# Designing a nanobody against a DUF3343 protein

The target is a DUF3343 domain-containing protein from Bacillota, and the sequence shown may be just one domain of it.

Target sequence: MRMQKQLIMVGSITYALKGRDILRSMGFTAYVERTPSHLDRVGCGYSIYVKDNIQRADAILAENGIPIQGILNDGDAI

Starting nanobody (VHH): QVQLVESGGGLVQAGGSLRLSCAASGATLSLVGMTWFRQAPGKEREFVAAVLLDFDLTTYLPSVKGRFTISRDNAKNTVYLQMSSLKPEDTAVYYCGGYENSDYDNDPPEWYWGQGTQVTVSS

The two are predicted to dock like this:
Amino acid sequence: MRMQKQLIMVGSITYALKGRDILRSMGFTAYVERTPSHLDRVGCGYSIYVKDNIQRADAILAENGIPIQGILNDGDAI
Amino acid sequence: QVQLVESGGGLVQAGGSLRLSCAASGATLSLVGMTWFRQAPGKEREFVAAVLLDFDLTTYLPSVKGRFTISRDNAKNTVYLQMSSLKPEDTAVYYCGGYENSDYDNDPPEWYWGQGTQVTVSS
Repeated sequence: MRMQKQLIMVGSITYALKGRDILRSMGFTAYVERTPSHLDRVGCGYSIYVKDNIQRADAILAENGIPIQGILNDGDAI
Repeated sequence: QVQLVESGGGLVQAGGSLRLSCAASGATLSLVGMTWFRQAPGKEREFVAAVLLDFDLTTYLPSVKGRFTISRDNAKNTVYLQMSSLKPEDTAVYYCGGYENSDYDNDPPEWYWGQGTQVTVSS
């Protein structure tokens, strides 16, 4: 069974909270989480969980200046 | 704890303009953002435009970008949606929403909604 996890990895807690609020204002389900240690290549520590439409969420965050360090998408090999 | 009242809807010819208003009252200082959504008959509710109050950041549905402008008047606790170059596909009930974040990390935000205002664009 593949893990179904949709995370947008960002640098600081400040950017994570800003990104969450941008997405929430547009009707997304989004929460800030610590980046799982096995995925934290940069050591930044924070990600935005997005329930649905992660590709659109990524585009929205990029357009609004949120630095994205990586994305875990549904079906990716671990 | 927050009440939202929309106004300004109506019937307008294609190419015309309309301004919607959303007046907020109550504990409005806790609001993080205010958003317009719309819903046409038989369709899912669709995001239209939002303003994040702390960041003064506006966002738009791509199909309305350049035609619609969201703005706010902090003195009146009111958000506006100026709609121009209206098309028949803009016909919908427009809802104003506002949200506040929970004090608890895992809890969802609380949303407040107005009753909606009908916009009908005739060809």

The site centers on a helix bearing the target's Leu17, Lys18, Arg20, Asp21, Ile22, Arg24, Ser25 and Met26. Nearby lie Gly27 in a loop, Tyr31 and Val32 in a strand, and Asn64 in another helix.

All structures and binding effects here are computed rather than measured, so they may be mistaken. Each mutant is compared with the baseline, the best design up to that point. Numbering runs sequentially along each chain, not by an antibody scheme. Replacements are always in the nanobody.

## 1. Position 111

Q: What follows from changing tryptophan 111 to tyrosine in CDR3?

A: Predicted affinity falls. Trp111 only grazes the target's Arg24 and Ser25, yet the mutant has no reliable pose. Such light contact does not explain the loss, and the baseline stays.

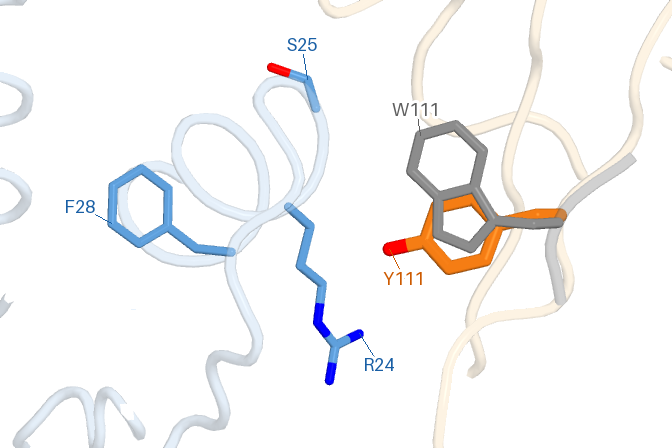
Tryptophan 111 to tyrosine near the target's Arg24, Ser25 and Phe28, with the old side chain gray, the new one orange and target residues blue. These views use one predicted model apiece and draw its polar contacts as dashes; the text goes by what most predictions agree on, which may be fewer bonds.

## 2. Position 99

Q: How does tyrosine 99 to histidine in CDR3 fare?

A: It is predicted to weaken binding. Tyr99 hydrogen-bonds to the backbone of the target's Asp21 and rests against Arg24 and Ser25. The mutant cannot be placed with confidence, perhaps because the smaller, more polar ring covers that surface poorly.

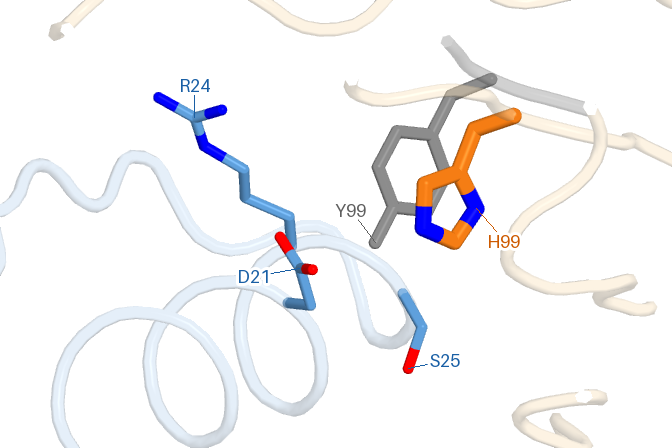
Tyrosine 99 to histidine beside the target's Asp21, Arg24 and Ser25.

## 3. Position 50

Q: What does alanine 50 to histidine in CDR2 do?

A: The calculation strongly disfavors it. Ala50 sits against the target's Ser25, and no dependable pose emerges with histidine. There is probably too little room for a ring.

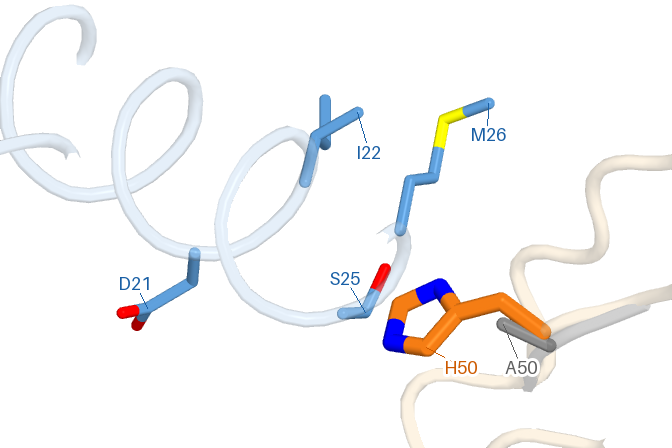
Alanine 50 to histidine, overlaid on the earlier pose, with the target's Asp21, Ile22, Ser25 and Met26.

## 4. Positions 55 and 109

Q: What happens with phenylalanine 55 to glycine in CDR2 plus proline 109 to isoleucine in CDR3?

A: The mutant is inferior by the score. Phe55 lies against the target's Lys18 and Pro109 against Arg24, while the mutant's placement is uncertain. Both replacements could loosen their loops, but their effects cannot be separated.

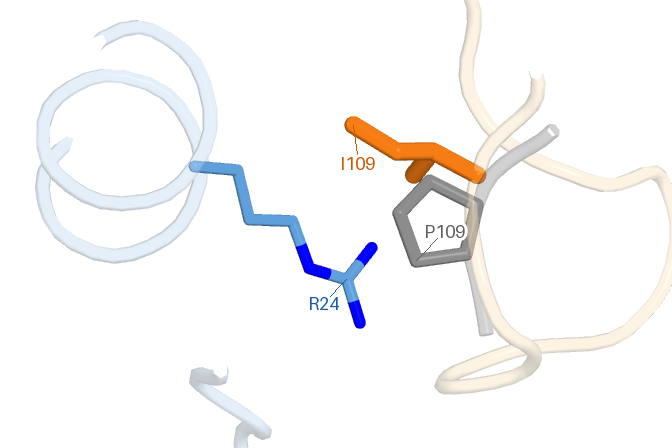
Proline 109 to isoleucine beside the target's Arg24.

## 5. Position 104

Q: How does tyrosine 104 to aspartate in CDR3 compare?

A: Predicted affinity rises, and this mutant becomes the baseline. Neither side chain touches the target consistently, so contacts do not account for the gain. An effect on loop shape or overall charge is possible.

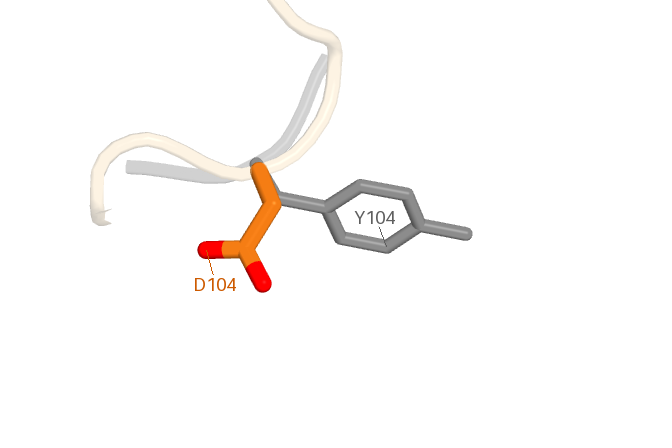
Tyrosine 104 to aspartate, with no target residue close enough to draw.

## 6. Positions 52 and 99

Q: What comes of leucine 52 to histidine in CDR2 with tyrosine 99 to histidine?

A: Predicted affinity drops sharply. Leu52 nestles against the target's Asp21 and Ile22, and Tyr99 holds the same helix; the mutant has no trustworthy pose. His99 alone cost less on the earlier baseline, suggesting that His52 adds harm.

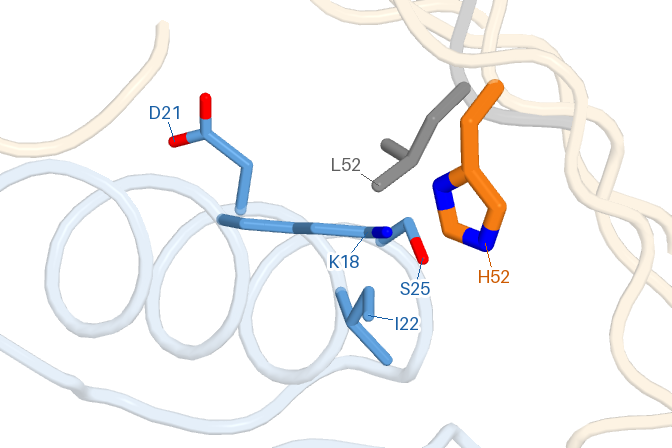
Leucine 52 to histidine with the target's Lys18, Asp21, Ile22 and Ser25.

## 7. Position 59

Q: What is the effect of threonine 59 to arginine in CDR2?

A: The calculation disfavors it. In this baseline, Thr59 merely brushes the target's Ile22, Ser25, Met26 and Asn64. Arginine reaches Asn64, packing and hydrogen-bonding there, but the nanobody's Trp111 loses its packing against the target's Ser25. A new hydrogen bond need not improve the whole interface.

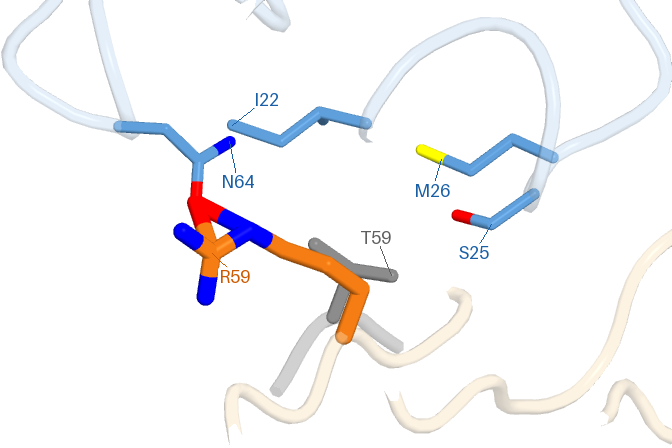
Threonine 59 to arginine with the target's Ile22, Ser25, Met26 and Asn64.

## 8. Position 99

Q: Where does tyrosine 99 to glutamine lead?

A: It is expected to weaken binding. Glutamine loses the backbone hydrogen bond to the target's Asp21 and only skims Arg24 and Ser25. The nanobody's Val32 also stops packing against Asp21, and its Asn101 loses hydrogen bonds to Asp21 and Arg24. The ring seems to support neighboring contacts.

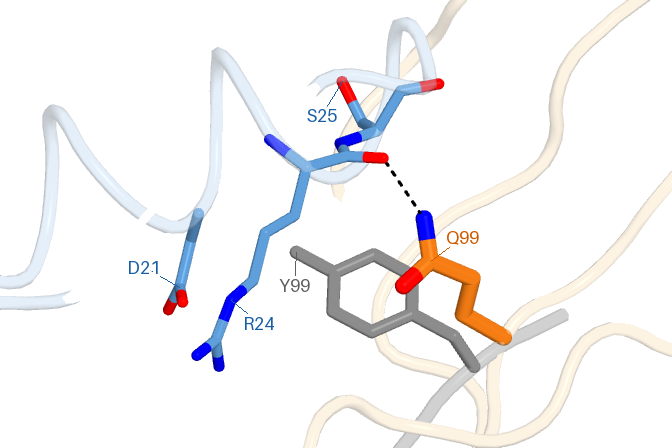
Tyrosine 99 to glutamine beside the target's Asp21, Arg24 and Ser25.

## 9. Position 99

Q: And tyrosine 99 to glycine?

A: This mutant is far inferior by the score. Glycine leaves no side chain to meet the target's Asp21, Arg24 and Ser25, and no convincing pose is found. Removing the ring probably opens a gap at the heart of the interface.

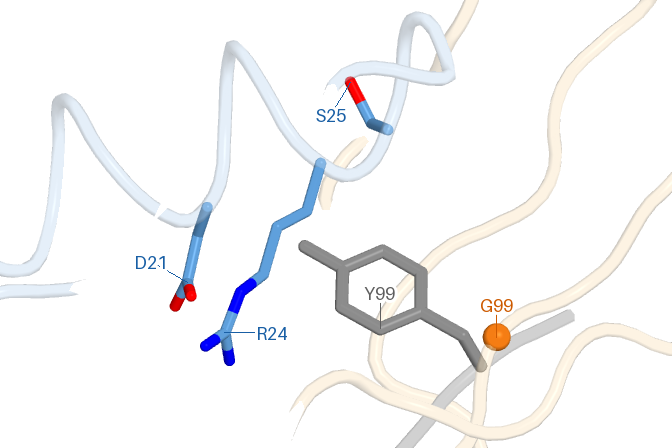
Tyrosine 99 to glycine beside the target's Asp21, Arg24 and Ser25.

## 10. Position 55

Q: What does phenylalanine 55 to tyrosine do?

A: It is predicted to strengthen binding and joins the baseline. Either ring lies against the target's Lys18, while the nanobody's Trp111 loses its packing against the target's Ser25. These contacts do not explain the gain, though a hydroxyl may suit the charged surroundings.

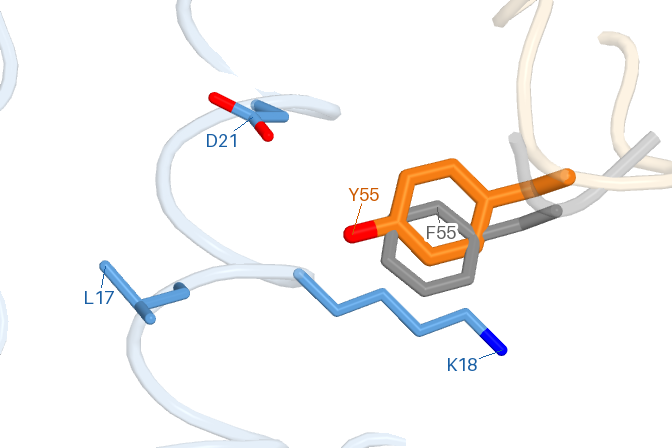
Phenylalanine 55 to tyrosine near the target's Leu17, Lys18 and Asp21.

## 11. Positions 52 and 57

Q: How do leucine 52 to asparagine and leucine 57 to isoleucine fare together in CDR2?

A: Predicted affinity falls steeply. Both leucines press on the target's Ile22, with Leu52 also meeting Asp21 and Ser25. The mutant lacks a reliable pose. Added polarity at 52 or altered branching at 57 could spoil this hydrophobic fit.

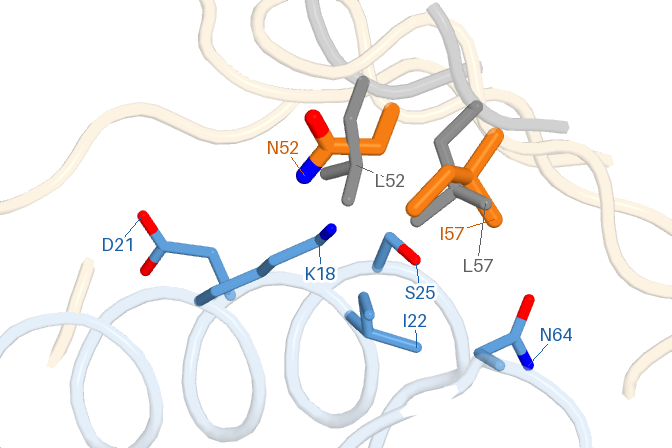
Leucine 52 to asparagine and leucine 57 to isoleucine with the target's Lys18, Asp21, Ile22, Ser25 and Asn64.

## 12. Positions 105 and 109

Q: What results from aspartate 105 to phenylalanine with proline 109 to arginine, both in CDR3?

A: The pair is heavily disfavored by the calculation. Asp105 only grazes the target's Tyr31, whereas Phe105 packs against the target's Ile13 and Val32 and makes a backbone hydrogen bond with Arg20. The nanobody's Trp111 regains Ser25. However, Arg109 loses proline's contact with the target's Arg24. Like charges or a reshaped loop may outweigh the gains, but neither replacement is isolated.

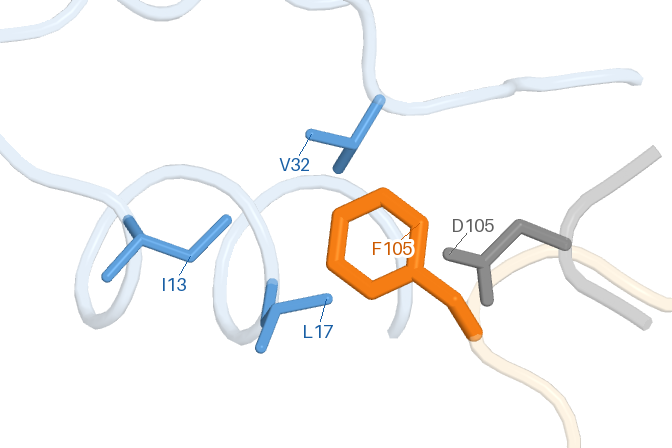
Aspartate 105 to phenylalanine with the target's Ile13, Leu17 and Val32.

## 13. Positions 52 and 109

Q: What about leucine 52 to aspartate with proline 109 to aspartate?

A: Binding is predicted to weaken greatly. Leu52 packs against the target's Asp21, Ile22 and Ser25, and Pro109 against Arg24; the mutant cannot be docked dependably. Asp109 might pair with Arg24, but Asp52 would face a like charge and a hydrophobic patch. Either replacement could contribute.

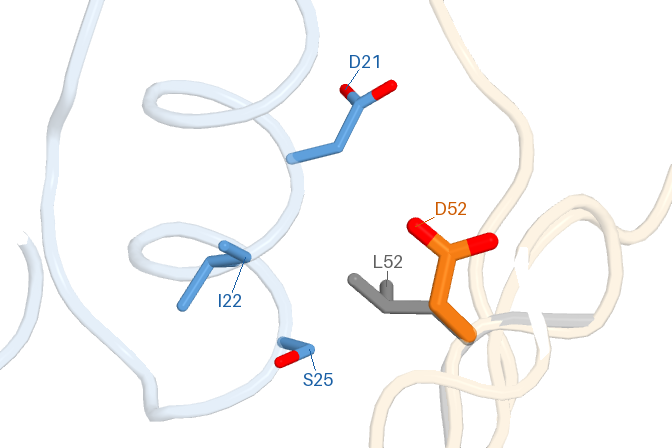
Leucine 52 to aspartate, overlaid on the earlier pose, with the target's Asp21, Ile22 and Ser25.

## 14. Positions 99 and 105

Q: How does tyrosine 99 to phenylalanine with aspartate 105 to leucine compare?

A: The mutant is superior by the score, and both replacements carry forward. Phe99 gives up the hydrogen bond but packs against the target's Asp21 as well as Arg24 and Ser25. Leu105 lightly touches the target's Leu17, Arg20 and Val32 in addition to Tyr31, and the nanobody's Trp111 packs against Ser25 again. Credit cannot be divided, but the ring at 99 appears to matter more than its hydroxyl.

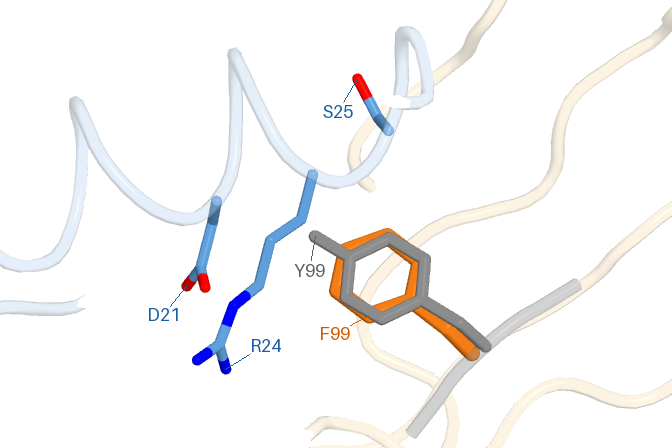
Tyrosine 99 to phenylalanine beside the target's Asp21, Arg24 and Ser25.

## 15. Positions 52 and 105

Q: What follows from leucine 52 to asparagine with leucine 105 to aspartate?

A: The calculation disfavors this by a wide margin. Asn52 loses the target's Ile22 and Ser25 and scarcely reaches Asp21, while Asp105 only brushes Arg20 and Tyr31. The nanobody's Tyr55, which by now packs against and hydrogen-bonds to the target's Asp21, loses both contacts. The nanobody's Asp54 also comes near that like charge, suggesting that CDR2 has shifted.

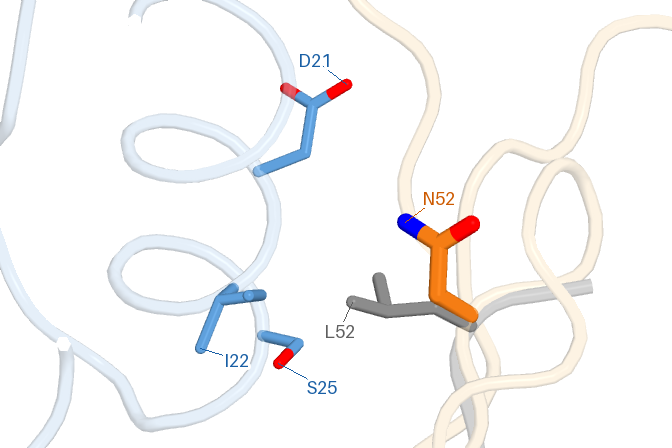
Leucine 52 to asparagine with the target's Asp21, Ile22 and Ser25.

## 16. Positions 52 and 107

Q: What is the effect of leucine 52 to serine with aspartate 107 to tryptophan in CDR3?

A: Predicted affinity plunges, and the pose becomes uncertain. Serine is probably too small and polar to cover the target's Asp21, Ile22 and Ser25 as leucine does. Asp107 only skims Arg24 and Tyr31, but a bulky tryptophan there could also interfere.

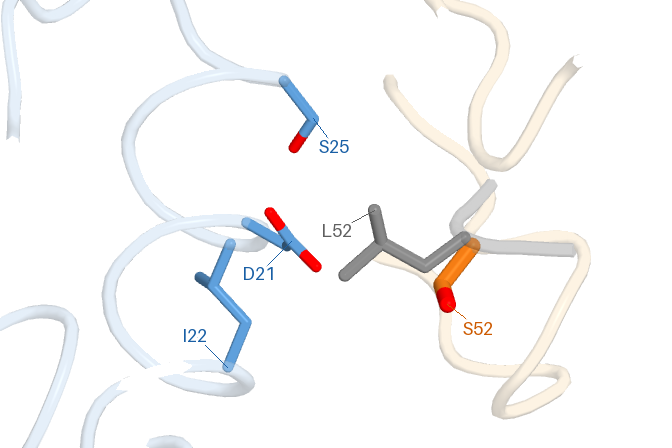
Leucine 52 to serine, overlaid on the earlier pose, with the target's Asp21, Ile22 and Ser25.

## 17. Position 105

Q: How does leucine 105 to glycine fare?

A: It is inferior by the score. Glycine grazes the target's Arg20, Arg24 and Tyr31 but loses leucine's light contact with the target's Leu17 and Val32. That nonpolar contact may help, or glycine may make the loop too flexible.

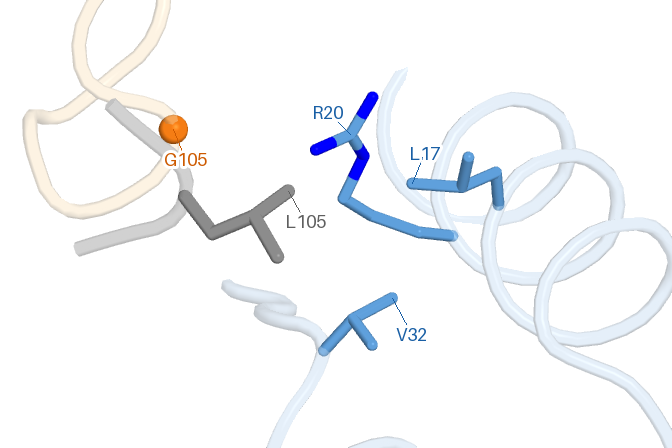
Leucine 105 to glycine near the target's Leu17, Arg20 and Val32.

## 18. Positions 52 and 106

Q: What happens with leucine 52 to arginine plus asparagine 106 to leucine in CDR3?

A: The pair is predicted to weaken binding severely, and no credible pose emerges. Arginine could in principle pair with the target's Asp21, but may fit poorly in leucine's place against Ile22 and Ser25. Asn106 only brushes the target's Tyr31, and its share of the loss is unknown.

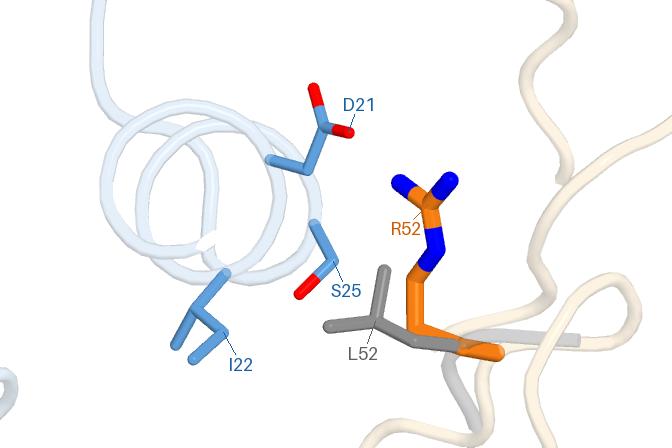
Leucine 52 to arginine with the target's Asp21, Ile22 and Ser25.

## What this target wants from a binder

The best design is mutant 14, carrying Tyr55, Phe99, Asp104 and Leu105. It is far superior to the start by the score, and its interface is modelled with confidence.

Final sequence: QVQLVESGGGLVQAGGSLRLSCAASGATLSLVGMTWFRQAPGKEREFVAAVLLDYDLTTYLPSVKGRFTISRDNAKNTVYLQMSSLKPEDTAVYYCGGFENSDDLNDPPEWYWGQGTQVTVSS

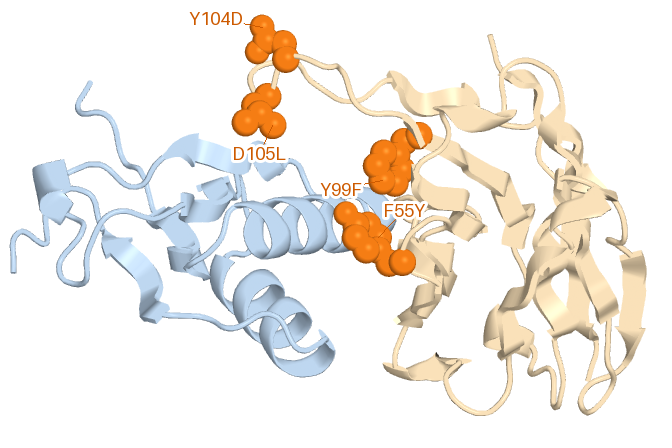
The final complex, with the target pale blue, the nanobody pale orange and side chains that differ from the start as orange spheres.

The predictions favor close packing along the target's helix. Position 99 suits a six-membered aromatic ring over Asp21, Arg24 and Ser25. Leucines at 52 and 57 cover Ile22, and tyrosine at 55 meets Lys18 and Asp21. Ala50 suits the apparently tight space by Ser25, Pro109 rests against Arg24, and tryptophan is preferred to tyrosine at 111. Leucine beats glycine at 105, while Asp104 helps without steady contact.

Untested positions complete the modelled interface. The nanobody's Asn101 hydrogen-bonds to the target's Asp21 and Arg24, and its Thr35 to the backbone of Ser25. Its Val32 packs against Asp21, and framework Phe37 and Phe47 against Met26.

The calculations argue against histidine at 50, arginine at 59, and histidine, glutamine or glycine at 99. Every mutant with a polar or charged residue at 52 fares much worse, and every one lacking Pro109 also loses ground, although all carry a second replacement. On this site, the predictions favor preserving the existing packing over trading it for new contacts.